The target is the phosphonate C-P lyase system protein PhnH from Solibacillus.

Target sequence: METVHFTQQTFRSLMECFSRPGDQQRLEQSQEITGLYSATVSACLTLLDGEVSFYVANECPVIQSEIRAWTGAKLASVDLADFIIISADCSEKQAQLALQHAKVGNLIDPQLSATILYEMTDHIGNIVHLQGPGIQHSKAVELNVPEQWLQLREMKNNEFPLGVDVLLINSNSEIITLPRTTKIQEVKQSWHT

Starting minibinder sequence: NKEEKVEEIKEKLLKLLASGDDSAENSEEIEELFEELAEIANYEEFLDVAVEIYSSKKLTAKAKKKLLSKAKKVFQEYYEKKQ

Backbone model:
Amino acid sequence: METVHFTQQTFRSLMECFSRPGDQQRLEQSQEITGLYSATVSACLTLLDGEVSFYVANECPVIQSEIRAWTGAKLASVDLADFIIISADCSEKQAQLALQHAKVGNLIDPQLSATILYEMTDHIGNIVHLQGPGIQHSKAVELNVPEQWLQLREMKNNEFPLGVDVLLINSNSEIITLPRTTKIQEVKQSWHT
Amino acid sequence: NKEEKVEEIKEKLLKLLASGDDSAENSEEIEELFEELAEIANYEEFLDVAVEIYSSKKLTAKAKKKLLSKAKKVFQEYYEKKQ
């Protein structure tokens, strides 16, 4: 598949997913980079270039080097990065610190905020109720994201139009978005031990 | 005709997005052009235009982020499946 056709299809899918928060979409798979899901790489190839910067939450040198080589994007500290990669092997602490320090934009340019690419694992899921633009009434979805991280995201986005947008990606190249305008009203853990 | 109007809107959107102008006025004009597009285009045609703009060699990733943000907003307003 030609690179131009591939990124056009991926951009279309991202557009649809960000327009309908909580709806699951599937991205076309790309070449894998050690330490990242194929769909994470697809999103990076589509969204990053030399005019933007990124931060890798686990600071893995291989991931840093590969994203730079494939996209030309600039490595930056977490508070300056346009894109933040929270890979599946990040500790919960690393994921929380990345969110805590992510830039939220400003009133003139809210789109200067960070976009977070978060790789979900098959651990404990949480059933959440989503509301906001692109959602009729309320929508219940299961997210494999720790409850505390979801709570921190709600706090991070509490001063509209400031905040961050999140793209959640699983190992099956399925994606769900949580734009800053999407509210989480209720969280129930789906597993008990 | 519809095809001519869609092409005019696309050309204006590309110019505004490629300009690098971060003013609120530029952002409002981009939203208005997407709204004009949504009034005459169906769901698939709207997405086709957004993808064509994304593919332009004139846009940086920063401009593509703005494209995604603005097109998403209008798309949500006009093409929601249910109320």

All structures and binding outcomes described here are computed predictions, not measurements.

## Variant 1: Lys64 and Leu67

Combining p.Lys64Arg and p.Leu67Ala in binder helix 4 greatly reduces predicted binding. Leu67 rests against target Phe11, which Lys64 only grazes. The variant cannot be placed reliably on the target, so its contacts are unknown. Alanine plausibly leaves the aromatic ring poorly covered, although arginine may contribute. The starting design remains the parent sequence.

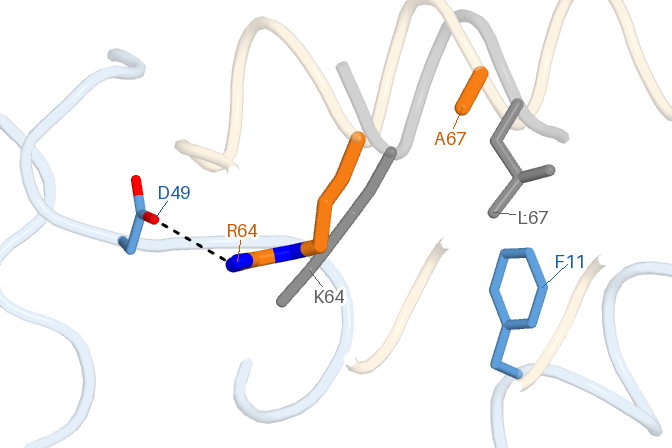
Substitutions p.Lys64Arg and p.Leu67Ala near target Phe11 and Asp49, with old side chains gray, new ones orange and target residues blue. The close-ups each come from a single predicted structure, whose polar contacts are dashed; the description keeps to bonds found in a majority of the models.

## Variant 2: Lys72 and Glu80

With p.Lys72Thr and p.Glu80Gln in helix 4, predicted binding is greatly improved. Lys72 lies against target Phe18 and Ser19, whereas threonine meets Met15 and Phe18, a hydrophobic patch that may prefer a short, uncharged neighbor. Gln80 keeps the contact with target Gly134 while removing a charge. Binder Ala50 gains target Met15, and binder Gln76 loses Gly134. Either substitution could be responsible, and both enter the parent sequence.

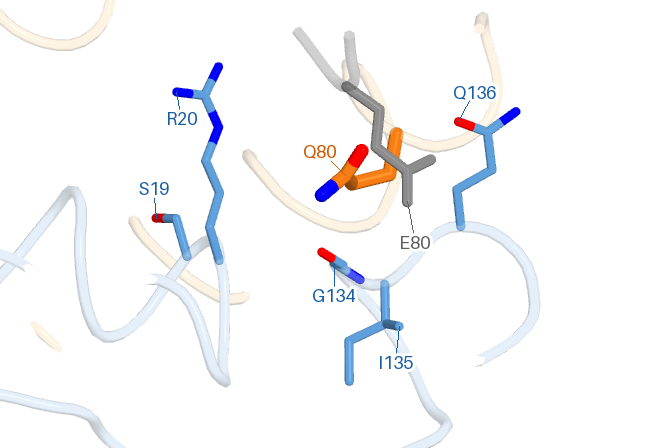
Substitution p.Glu80Gln beside target Gly134, Ile135 and Gln136.

## Variant 3: Lys65 and Leu67

The helix 4 pair p.Lys65Gly and p.Leu67Met reduces predicted binding and is dropped. Lys65 leans on target Phe83 and hydrogen-bonds to the backbone of Gln111 and Ser113. Glycine gives up all of this and may also loosen the helix. Met67 still reaches target Phe11, so the missing lysine seems the likelier cause, though binder Leu68 also leaves target Phe18.

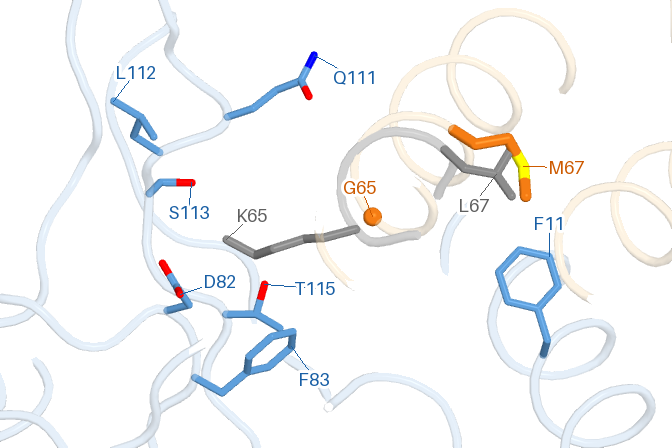
Substitutions p.Lys65Gly and p.Leu67Met with target Phe11, Phe83, Gln111 and Ser113.

## Variant 4: Glu44 and Lys70

After p.Glu44Asp in helix 3 and p.Lys70Met in helix 4, predicted binding is essentially unchanged. The shorter acid still forms the salt bridge to target Arg12, and position 70 only brushes target Gln111 with either side chain. The parent sequence stays.

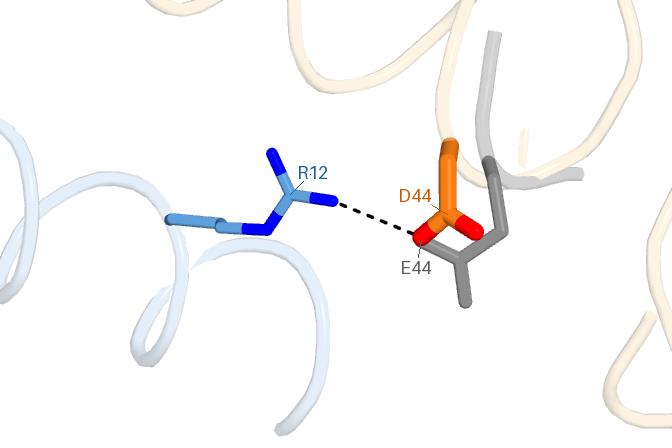
Substitution p.Glu44Asp opposite target Arg12.

## Variant 5: Asp22 and Tyr54

Introducing p.Asp22Thr in a loop and p.Tyr54Arg in helix 3 sharply reduces predicted binding, so neither is kept. Threonine removes a like charge near target Asp109, which should be harmless or helpful. Suspicion therefore falls on position 54, where tyrosine fits against target Thr7, Gln8, Phe11 and Thr46. Arginine preserves the hydrogen bond to the Thr46 backbone, but loses Thr7 and Gln8 and replaces a broad ring with a flexible, charged chain.

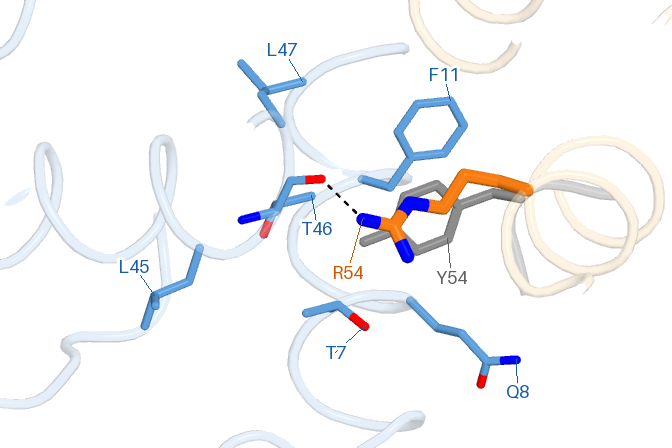
Substitution p.Tyr54Arg among target Thr7, Gln8, Phe11 and Thr46.

## Variant 6: Thr72 and Gln80

In helix 4, p.Thr72Met together with the reversion p.Gln80Glu reduces predicted binding. Methionine holds target Phe18 but loses Met15, suggesting that fit matters here beyond hydrophobicity. Glu80 contacts target Pro133 and Gly134, neither of which can balance its charge. The two effects cannot be separated, and the parent sequence is retained.

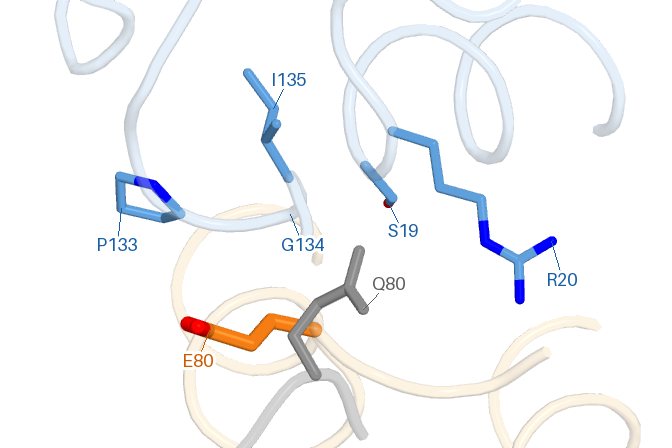
Substitution p.Gln80Glu near target Pro133, Gly134 and Ile135.

## Variant 7: Ala61 and Leu67

When helix 4 carries p.Ala61Gly and p.Leu67Lys, predicted binding is greatly reduced. Glycine keeps the backbone hydrogen bond to target Asp49 but loses alanine's packing against Leu48, Asp49 and Val52. Lys67 makes no lasting contact, probably because a charged side chain is a poor partner for target Phe11. Binder Tyr54, Lys65 and Leu68 also shed contacts, and the variant is set aside.

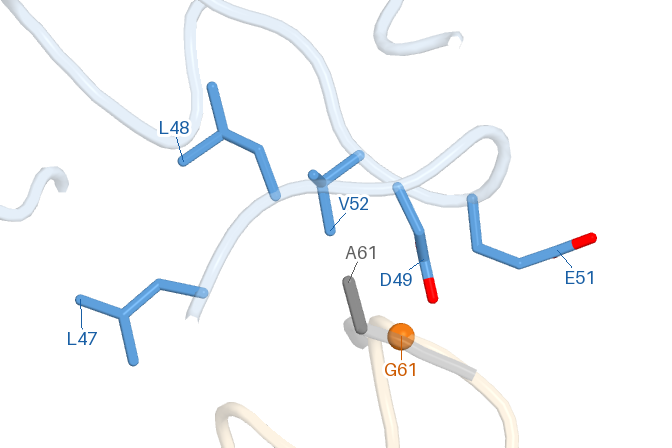
Substitution p.Ala61Gly beside target Leu48, Asp49 and Val52.

## Variant 8: Thr60 and Gln76

Pairing p.Thr60Asn, in the loop before helix 4, with p.Gln76Arg, within that helix, improves predicted binding. Position 60 touches target Glu51 either way. Arg76 loses glutamine's hydrogen bond to the target Pro133 backbone but keeps the one to Phe18, and extends its packing beyond Ser19 and Pro133 to Pro21, Gly134 and Pro179. Binder Gln80 also gains a hydrogen bond to the target Ile135 backbone. Arginine's reach is the likelier explanation, though it is not tested alone. Both substitutions join the parent sequence.

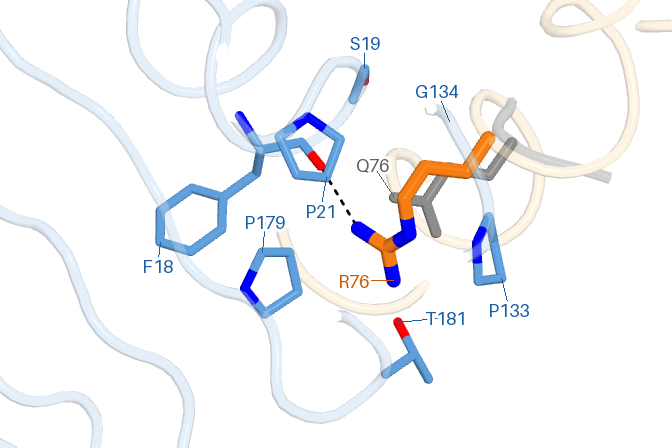
Substitution p.Gln76Arg among target Phe18, Pro21, Pro133 and Pro179.

## Variant 9: Glu44 and Ser69

Substitutions p.Glu44Asp in helix 3 and p.Ser69Gln in helix 4 leave predicted binding about the same. The salt bridge to target Arg12 persists, and glutamine settles against target Gln111, which serine hardly reaches. Contact between two flexible polar side chains may be worth little. Neither substitution is carried forward.

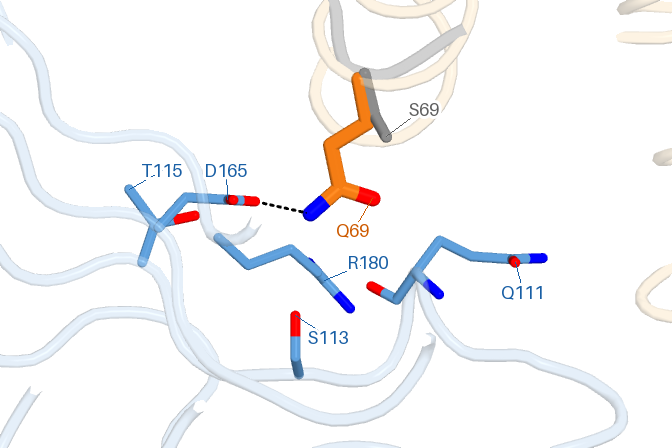
Substitution p.Ser69Gln near target Gln111 and Ser113.

## Variant 10: Ser55 and Thr72

With p.Ser55Asn in helix 3 and p.Thr72Asp in helix 4, predicted binding is strongly reduced, and the parent sequence stands. Both positions keep their partners: Asn55 hydrogen-bonds to target Gln8, and Asp72 lies against target Met15 and Phe18. The cost may come from stripping water from a carboxylate on that nonpolar patch, although the bulkier Asn55 could contribute. Binder Gln80 also loses its hydrogen bond to target Ile135.

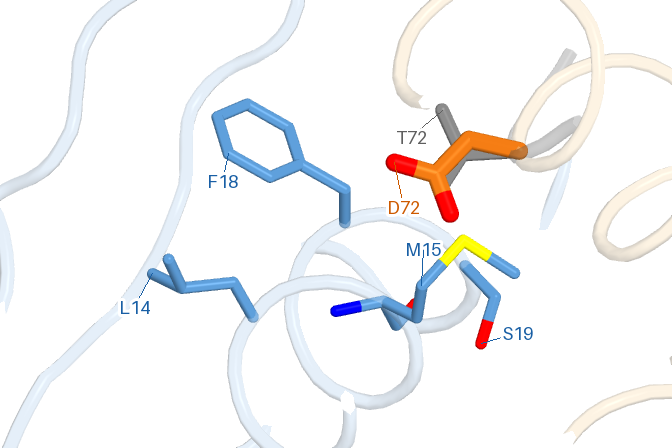
Substitution p.Thr72Asp beside target Met15 and Phe18.

## Variant 11: Leu67 and Leu68

The adjacent helix 4 substitutions p.Leu67Val and p.Leu68Met greatly reduce predicted binding and are discarded. Their own contacts do not explain this: Val67 still meets target Phe11, and Met68 adds target Leu14 to Phe11, Met15 and Phe18. Elsewhere, binder Tyr54 loses target Gln8, and binder Lys65 loses target Asp82. Shorter, beta-branched valine or longer methionine may alter how the helix seats.

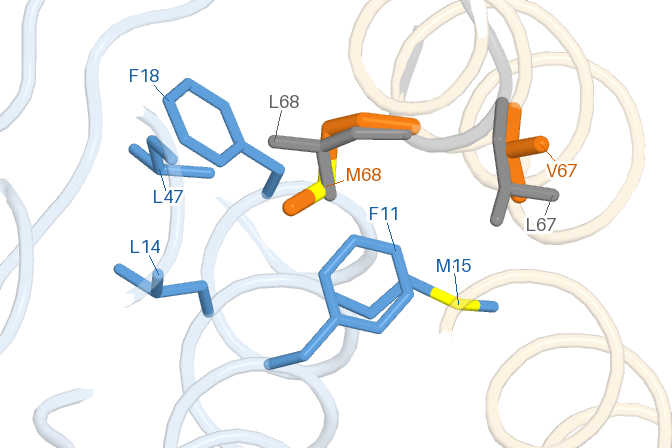
Substitutions p.Leu67Val and p.Leu68Met with target Phe11, Leu14, Met15 and Phe18.

## Variant 12: Leu13 and Lys66

For p.Leu13Ile in helix 1 with p.Lys66Arg in helix 4, predicted binding is effectively unchanged. Neither side chain at position 13 engages the target consistently. Arg66 only skims target Gln111, where lysine rests more closely, so that contact appears dispensable. The parent sequence is kept.

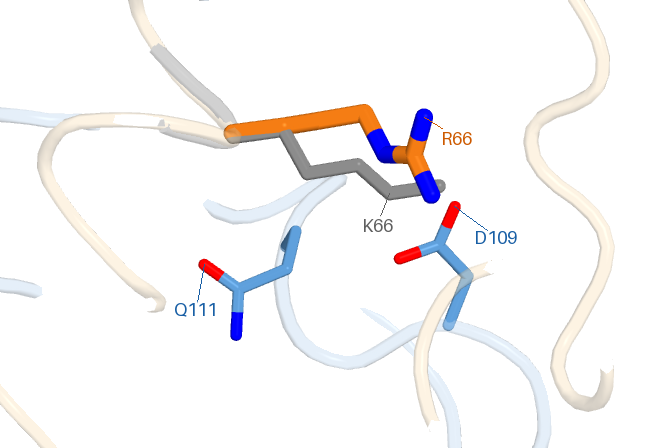
Substitution p.Lys66Arg near target Asp109 and Gln111.

## Variant 13: Glu44 and Lys73

Combining p.Glu44Asp in helix 3 with p.Lys73Phe in helix 4 makes no appreciable difference to predicted binding. Aspartate again pairs with target Arg12. Phe73 reaches target Phe160 and Thr181, where lysine has no stable partner, and binder Arg76 adds a hydrogen bond to Thr181. The contacts do not reveal why these additions bring no benefit, and neither substitution is adopted.

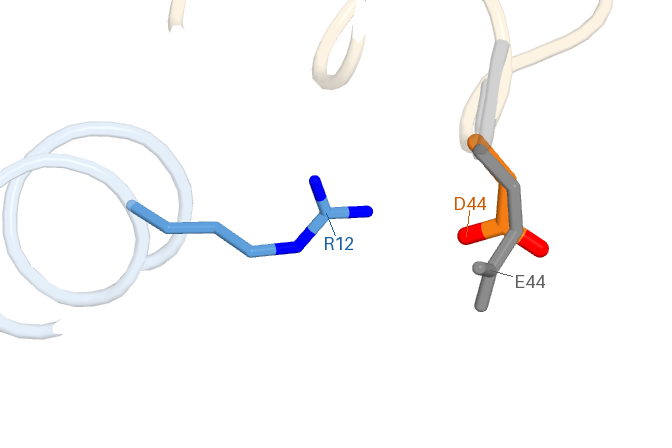
Substitution p.Glu44Asp next to target Arg12.

## Variant 14: Glu44 and Ala61

With p.Glu44Asp in helix 3 and p.Ala61Gly in helix 4, predicted binding holds level, and the parent sequence stays. Asp44 retains the bridge to target Arg12. Gly61 again loses side-chain packing but keeps its backbone hydrogen bond to target Asp49, while binder Leu68 gains target Leu14 and Leu47. This tolerance points to p.Leu67Lys as the main liability in variant 7, although the parent sequences differ.

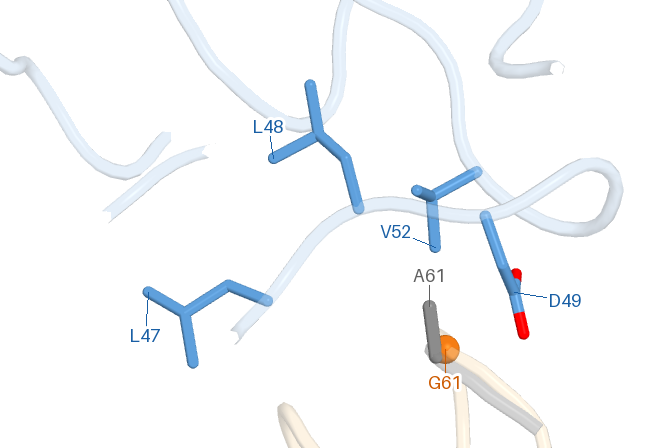
Substitution p.Ala61Gly with target Leu47, Leu48, Asp49 and Val52.

## Variant 15: Glu44 and Arg76

Together, p.Glu44Gln in helix 3 and p.Arg76Leu in helix 4 reduce predicted binding and are not retained. The salt bridge to target Arg12 becomes a hydrogen bond from a neutral amide. Leu76 still touches target Ser19 and Pro133, but its side chain cannot hydrogen-bond to Phe18 and no longer reaches Pro21, Gly134 or Pro179. Binder Gln80 also loses its bond to target Ile135. Either substitution could account for the decline.

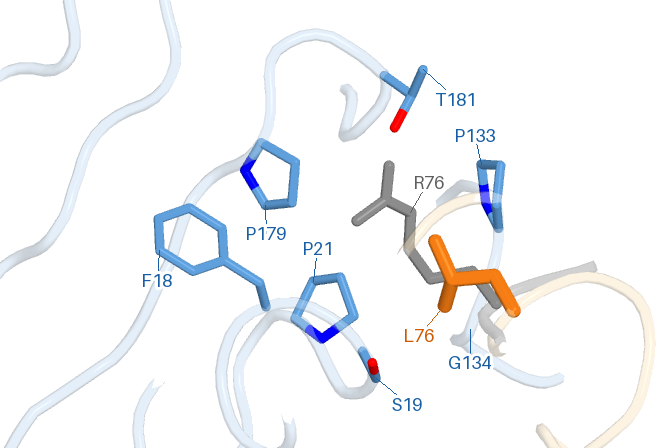
Substitution p.Arg76Leu among target Phe18, Ser19, Pro133 and Pro179.

## What the target asks of a binder

The best design is variant 8, which carries p.Thr60Asn, p.Lys72Thr, p.Gln76Arg and p.Glu80Gln. Its interface is confidently modelled, and its predicted binding is greatly improved over the start.

Final sequence: NKEEKVEEIKEKLLKLLASGDDSAENSEEIEELFEELAEIANYEEFLDVAVEIYSSKKLNAKAKKKLLSKATKVFREYYQKKQ

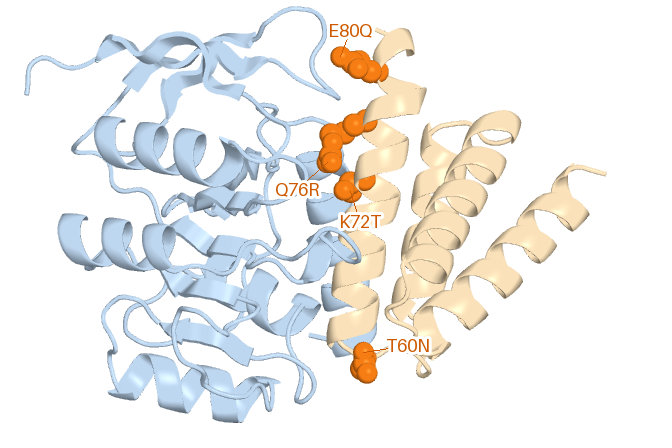
The final complex, with the target pale blue, the binder pale orange and side chains that differ from the start as orange spheres.

The predictions favor a binder whose helices 3 and 4 cover target Phe11, Met15 and Phe18 with closely fitting, uncharged side chains: aromatic Tyr54, leucines at 67 and 68, and compact Thr72. Around this core, they favor an acid of either length at binder position 44, joining Asp48 against target Arg12. They also favor Lys65, Arg76 and Gln80, long polar side chains that hydrogen-bond to the target backbone. Binder position 61 seems to act mainly through its own backbone, while 13, 66, 69, 70 and 73 tolerate the replacements tried.

Because the substitutions come in pairs, these preferences are inferences. The predictions argue against charge at binder positions 54, 67 and 72, against reshaping the leucine pair even with other hydrophobic residues, and against removing the hydrogen-bonding side chains at 65 and 76.